Researcher: The target is holo-[acyl-carrier-protein] synthase from Neorickettsia.

Target sequence: MKKKTSIGVDIVKLSRIEKVLELYQQKFLSRFFDMNEIKEAKAHCGKGMVSYLAKRFAAKEAIIKARGHGIGLAIKQISIRNNCKGKPFIYFKDRMLRNSQISLSDDGDYAIAFVVLGDRI

Starting minibinder: SITLHRLFRFFGRLLMFFIEGLKTREEAIELGEWVYKETGRYSREATINVIVNEFEEVQAEKQ

Computed backbone of the complex, before any changes:
Amino acid sequence: MKKKTSIGVDIVKLSRIEKVLELYQQKFLSRFFDMNEIKEAKAHCGKGMVSYLAKRFAAKEAIIKARGHGIGLAIKQISIRNNCKGKPFIYFKDRMLRNSQISLSDDGDYAIAFVVLGDRI
Amino acid sequence: SITLHRLFRFFGRLLMFFIEGLKTREEAIELGEWVYKETGRYSREATINVIVNEFEEVQAEKQ
């Protein structure tokens, strides 16, 4: 049986993440991020935290696009976690997606995420 | 709505999160103004109307 792979991409404006964080603070964080991501985000200062969150938000949107439409997916069940070298990996319900890869970048007011999804979620 | 779906592509799931947090119609109009500034894809009035209509649907569901 041939493996199915899908791609997803998403771009997020940092100023929008900054706005939602300013207005909703923990309500925004708890809705879209797991405790691992929240803890790491809070270790950053100022715009570093906004960039961190924007990349993860873009990543989750990219993953959902790669999966396609279907049964509702709680976005915080997707967790983007770095290894000790800073490389991001995709976790779904606390399990690493070993056949999927993700790349994140930001510049100026934009964060972008690109996902190759090879796992079913 | 088709128009709401098209706005969704620019904001992703943040748009519904913003709408769910609104308490008044005036806040919905203000959100619509901001969405218009951020996208500019549709007329100001059309953008505001889509946001306000969705706000009213969300409020009705709470009752």

Modeller: Every structure and binding outcome here is a computer prediction, not a measurement.

Researcher: The first round tries K62R in the binder's fourth helix. What does Lys62 touch, and what happens?

Modeller: The starting design has no reliable placement on the target, so its contacts are unknown. Predicted binding is essentially unchanged. The arginine version keeps the positive charge and is equally hard to place. The start remains the template, the best design so far, on which each swap is made.

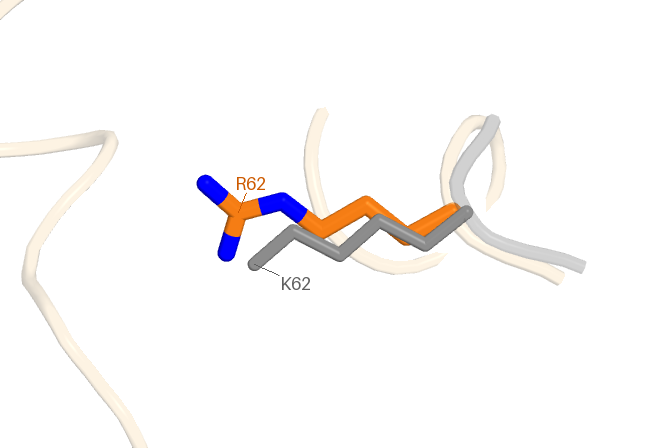
K62R, with the old side chain gray and the new one orange; target residues are blue in close-ups, but none is near enough to appear here. The close-ups each come from a single predicted structure, whose polar contacts are dashed; the text counts only contacts that most of the models share.

Researcher: What about F17W with E20I, in helix 2?

Modeller: Neither Phe17 nor Glu20 has an assignable partner. The pair comes out behind in the prediction. It enlarges a ring and removes a charge, but with the placement still uncertain, contacts cannot explain the loss.

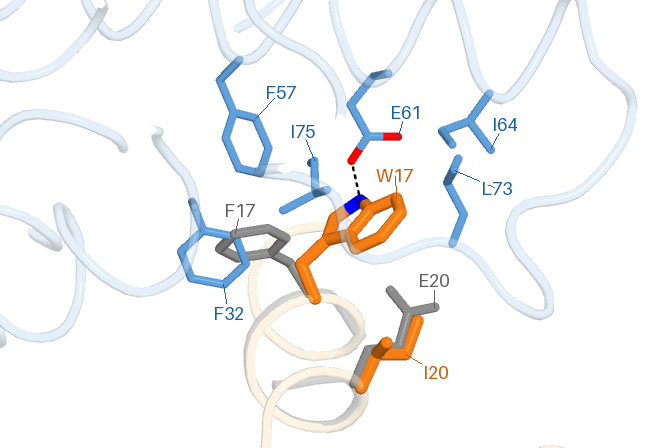
F17W and E20I, with the old binder laid onto the new pose, near target Phe32, Phe57, Glu61 and Ile64.

Researcher: And W34T, in helix 3?

Modeller: Trp34's partners are likewise unknown. Predicted affinity is lower. No dependable pose emerges, so I can only infer that the large ring offers something that small, branched threonine does not.

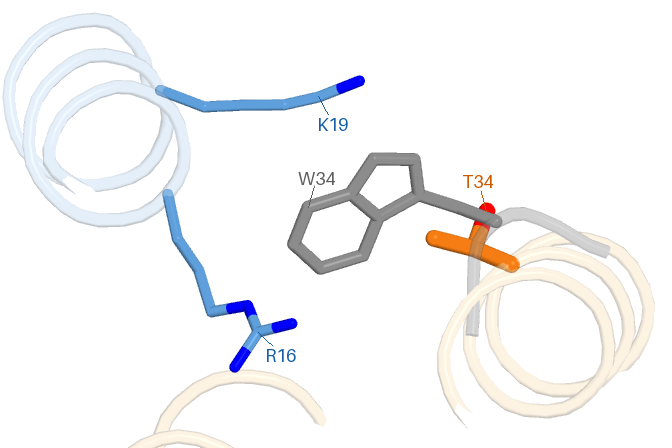
W34T beside target Arg16 and Lys19.

Researcher: How does E38S fare, one turn further along?

Modeller: Glu38 cannot be placed against the target either. This swap is predicted to diminish binding. Serine gives up both reach and negative charge, though there are no trustworthy contacts to show which matters.

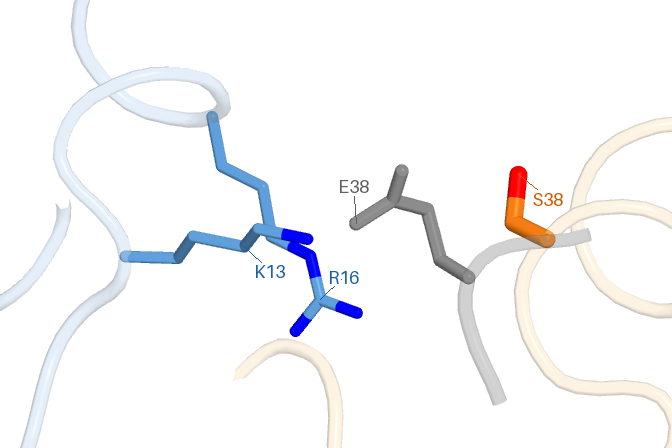
E38S beside target Lys13 and Arg16.

Researcher: Suppose both positions change, with W34Y and E38N.

Modeller: Starting from the same unplaced template, this comes out behind in the prediction, and the pose stays unresolved. Keeping a ring at 34 and a polar group at 38 apparently isn't enough, although the two effects cannot be separated.

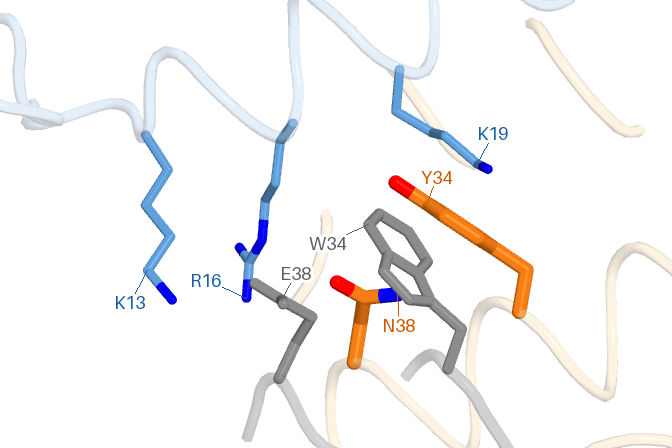
W34Y and E38N with target Lys13, Arg16 and Lys19.

Researcher: Back in helix 2, what does F11S do?

Modeller: Phe11 has no established partner, and the prediction is about level. The serine variant also lacks a settled position, so this says little about what the ring could do in a docked binder. The template stays.

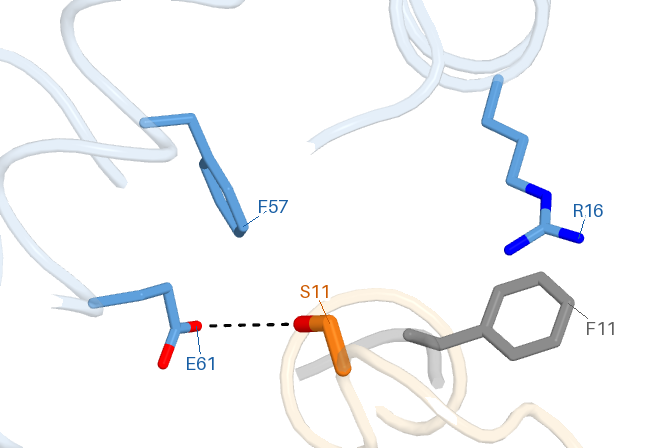
F11S near target Arg16, Phe57 and Glu61.

Researcher: Next is G21Q, in the same helix.

Modeller: Gly21 has no side chain and no known contacts. Predicted affinity is far higher, and the binder now takes a well-defined pose. Gln21 rests against target Tyr24 and Lys27 and hydrogen-bonds to that lysine. It probably supplies an anchor, and replacing flexible glycine may also steady the helix. G21Q joins the template.

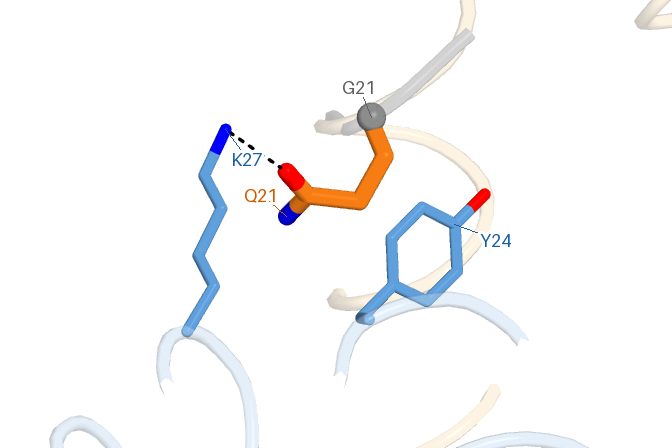
G21Q with target Tyr24 and Lys27.

Researcher: What happens with F10M and E38Y together?

Modeller: In the template, Phe10 in helix 2 has a backbone hydrogen bond to target Arg16, while Glu38 forms salt bridges with target Lys13 and Arg16. The variant falls far behind in the prediction and can no longer be placed reliably. Removing an acid from two positive partners is a plausible cause, but the methionine may contribute.

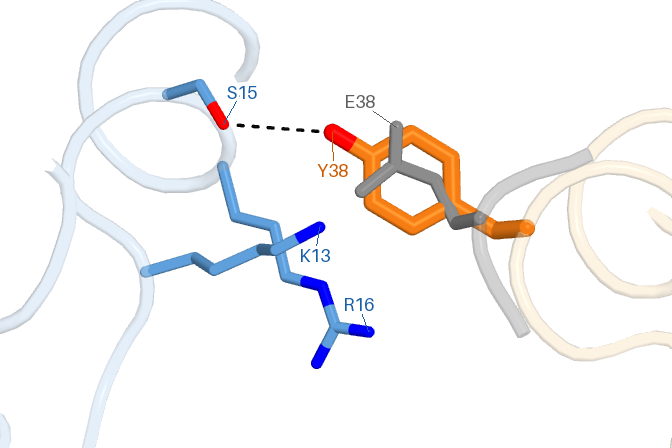
E38Y near target Lys13, Ser15 and Arg16.

Researcher: And R13K with E38Q?

Modeller: Binder Arg13, in helix 2, lies against target Phe32 and Ile64 and holds Glu61 through a salt bridge and a backbone hydrogen bond. Glu38 pairs with target Lys13 and Arg16. Predicted affinity is much lower, and again the pose becomes uncertain. Lysine keeps the charge with less reach, and glutamine keeps the shape without the charge. Either could disrupt the pairing.

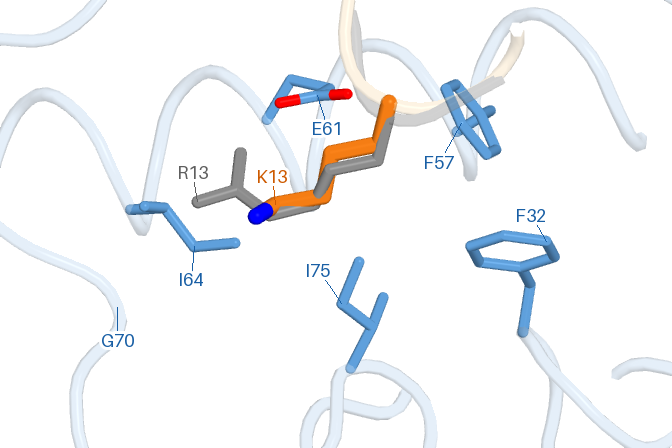
R13K among target Phe32, Phe57, Glu61 and Ile64.

Researcher: What about F10S alone?

Modeller: Phe10's contact with target Arg16 is that backbone hydrogen bond, with no steady packing by its ring. The swap is predicted to boost binding. Ser10 hydrogen-bonds to target Asp10 and sits against Glu61, while binder Arg13 gives up its backbone bond to Glu61 and its contact with Ile64. A small hydroxyl likely suits this acidic patch better than a bulky hydrophobic ring. F10S is carried forward.

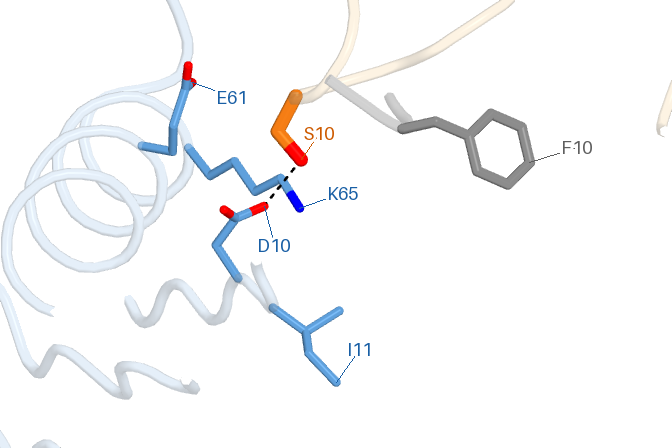
F10S, with the old binder laid onto the new pose, beside target Asp10, Ile11, Glu61 and Lys65.

Researcher: How does F18M compare with that template?

Modeller: Phe18, in helix 2, leans on target Lys19, Val20 and Tyr24. Predicted affinity hardly moves. Methionine reaches the same residues, which suggests that hydrophobic bulk matters here more than an aromatic ring. The template keeps phenylalanine.

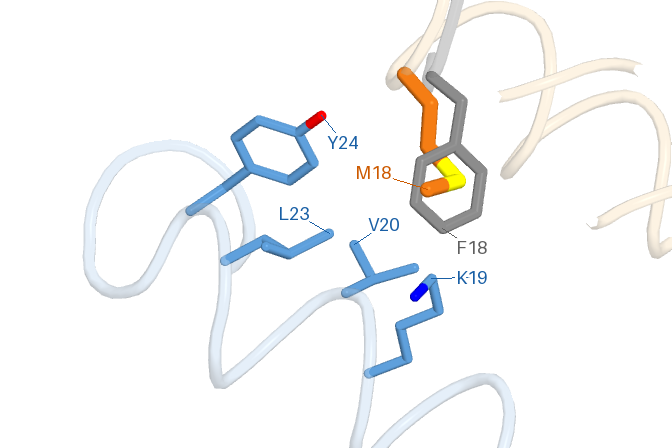
F18M against target Lys19, Val20, Leu23 and Tyr24.

Researcher: Then L14F, a turn earlier?

Modeller: Leu14 nestles against target Phe28 and Phe57. The swap is predicted to diminish binding sharply. Phe14 keeps both partners and adds target Ile17 and Val20, but binder Arg13 loses touch with target Phe32. The larger ring may crowd the site and displace its neighbour, so touching more residues need not mean fitting better.

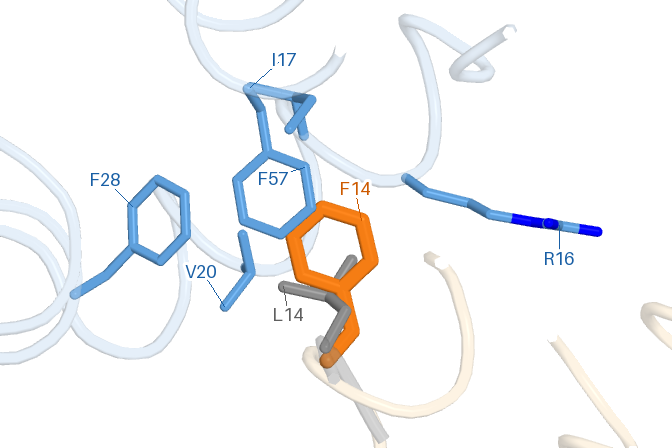
L14F among target Ile17, Val20, Phe28 and Phe57.

Researcher: And L14Y at the same position?

Modeller: Again it replaces the leucine lying on target Phe28 and Phe57. This comes out far behind in the prediction. Tyr14 meets target Phe32, Phe57 and Glu61, hydrogen-bonding to the acid, and the binder shifts. Its Phe8 now reaches target Arg16, and its Phe11 reaches Val20 and Phe57. Meanwhile Ser10 loses target Asp10 and Glu61, and Arg13 loses Phe32. Accommodating the ring seems to cost the surrounding contacts.

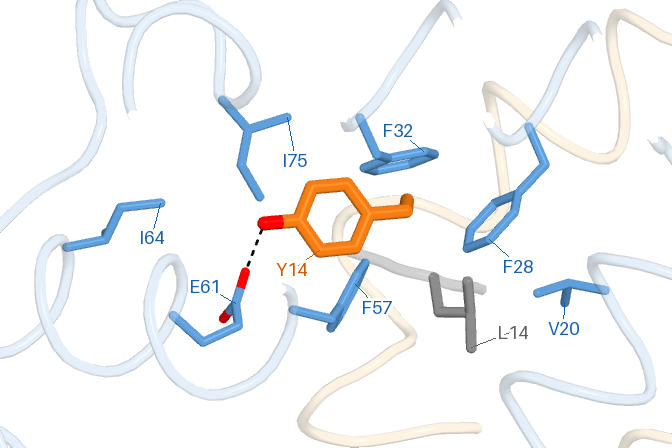
L14Y with target Phe28, Phe32, Phe57 and Glu61.

Researcher: What does F18E do?

Modeller: Phe18 covers target Lys19, Val20 and Tyr24. With glutamate there, predicted affinity is far lower. Glu18 forms a salt bridge with target Arg16 but keeps only Val20 of the old partners. Binder Ser10 loses target Asp10 and Glu61, and Arg13 trades target Phe32 for Ile64. Since methionine is tolerated, the likely problem is putting a charge on a largely nonpolar surface.

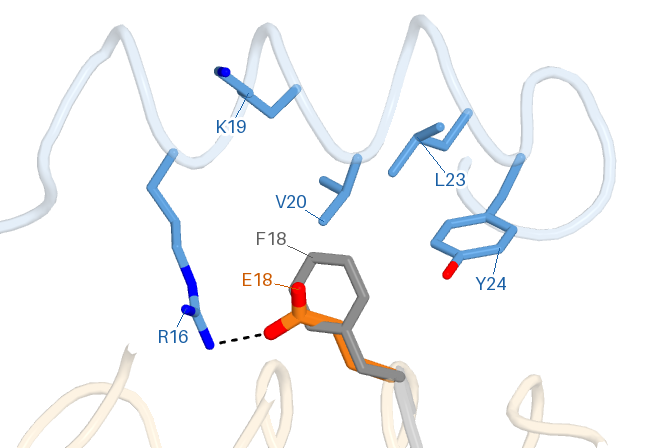
F18E near target Arg16, Lys19, Val20 and Tyr24.

Researcher: How about E20Y?

Modeller: Glu20 makes a salt bridge from helix 2 to target Arg31. The tyrosine version comes out behind in the prediction. Its ring finds no lasting partner, so the charge pair appears to be lost with nothing in return.

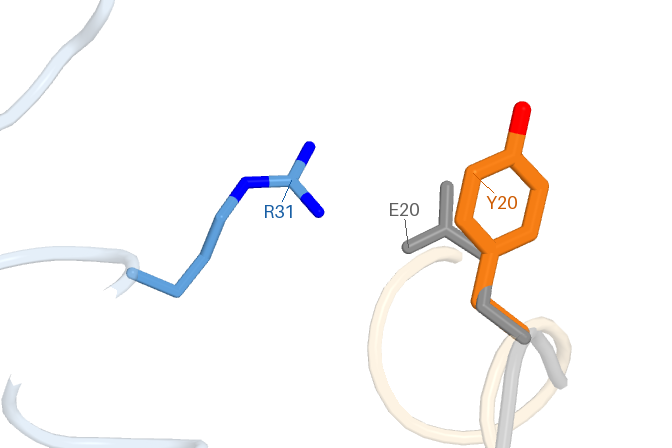
E20Y beside target Arg31.

Researcher: And E20G?

Modeller: That replaces the same partner of target Arg31, and predicted binding is again weaker. Gly20 makes no stable contact with the target. Glycine may loosen the helix too, but losses with both a large residue and a tiny one point to the missing salt bridge.

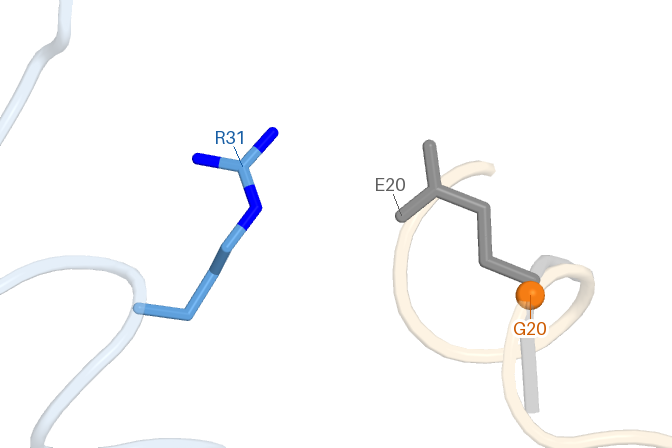
E20G beside target Arg31.

Researcher: What comes of pairing R13L with L14V?

Modeller: Arg13 touches target Phe32 and forms a salt bridge with Glu61, while Leu14 rests on target Phe28 and Phe57. Together the swaps are predicted to diminish binding greatly. Leu13 contacts target Phe32, Glu61, Ile64 and Ile75 but cannot pair with the acid. Val14 keeps Phe57 and exchanges Phe28 for Val20.

Elsewhere, binder Phe8 and Phe11 gain target Arg16 and Ile17, respectively. Ser10 leaves target Glu61 and adds a hydrogen bond to the Ile11 backbone, and Glu38 loses its bridge to target Lys13. Lost charge pairs and valine's shorter reach could both matter, and neither swap is isolated.

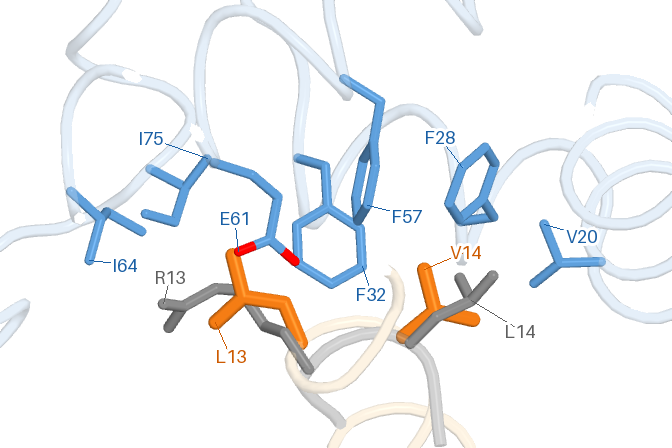
R13L and L14V among target Val20, Phe28, Phe32, Phe57, Glu61 and Ile64.

Researcher: What about R9G with F17L?

Modeller: Arg9, in the loop before helix 2, only grazes target Lys65. Phe17 spreads across target Val20, Tyr24, Lys27, Phe28, Arg31 and Phe32. The pair comes out ahead in the prediction and enters the template. Gly9 has no persistent partner, and Leu17 touches just Tyr24 and Phe28.

Binder His5 now lies against target Glu61 and hydrogen-bonds to it, and Ser10 gains target Phe57. Arg13 stops pressing on Glu61 but keeps the salt bridge. A freer loop or a smaller side chain at 17 may let the binder settle differently, but the credit belongs to the pair.

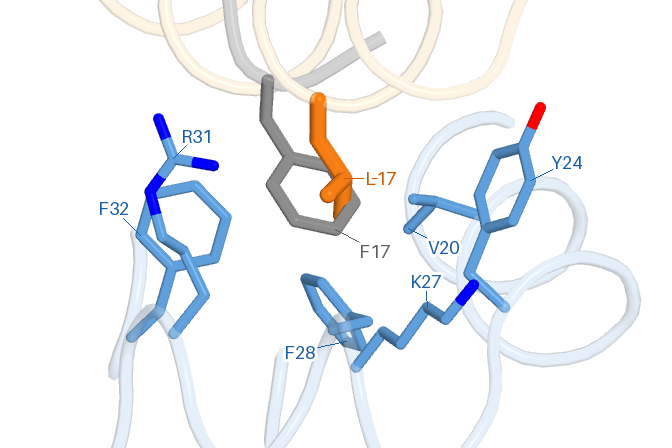
F17L with target Val20, Tyr24, Lys27, Phe28, Arg31 and Phe32.

Researcher: Which design ranks highest overall?

Modeller: The one carrying G21Q, F10S, R9G and F17L. Its modelled interface is well defined, and its predicted affinity is far higher than that of the start.

Final sequence: SITLHRLFGSFGRLLMLFIEQLKTREEAIELGEWVYKETGRYSREATINVIVNEFEEVQAEKQ

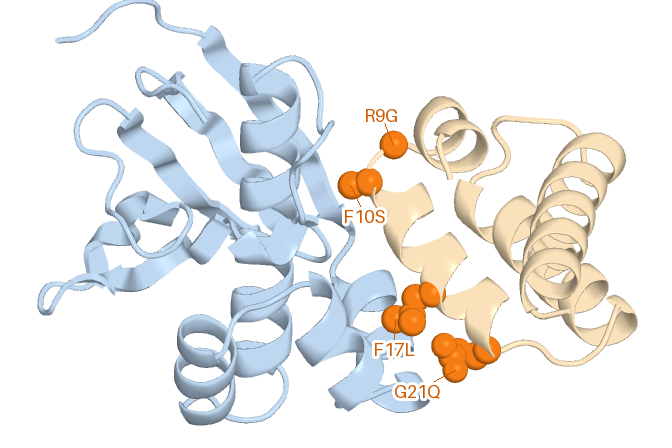
The whole final complex, with the target pale blue, the binder pale orange and the side chains that differ from the start as orange spheres.

Researcher: So what does this target want from a binder?

Modeller: The predictions favor a helix with a hydrophobic centre and polar anchors at its ends. Binder Leu14, Leu17 and Phe18 cover the target surface around Val20, Tyr24, Phe28, Phe32 and Phe57. Leucine does best of the residues tried at 14, while 18 accepts phenylalanine or methionine. Alongside them, binder Phe11 and Trp34 rest on target Arg16 and Lys19, respectively.

At one end of the helix, the favored anchor is Gln21, bonded to target Lys27. At the other it is a small Ser10, bonded to target Asp10, with binder His5 and Arg13 engaging target Glu61 nearby. Acids at binder positions 20 and 38 complement the target's positive charges, the first at Arg31 and the second at Lys13 and Arg16.

The predictions argue against aromatic rings at 14, an acid at 18 and removing the acids at 20 or 38. Less firmly, they disfavor replacing Arg13, changed only in pairs, or Trp34, changed only without a reliable pose. They favor side chains that fit while preserving the neighbouring polar contacts over those that simply touch more of the target.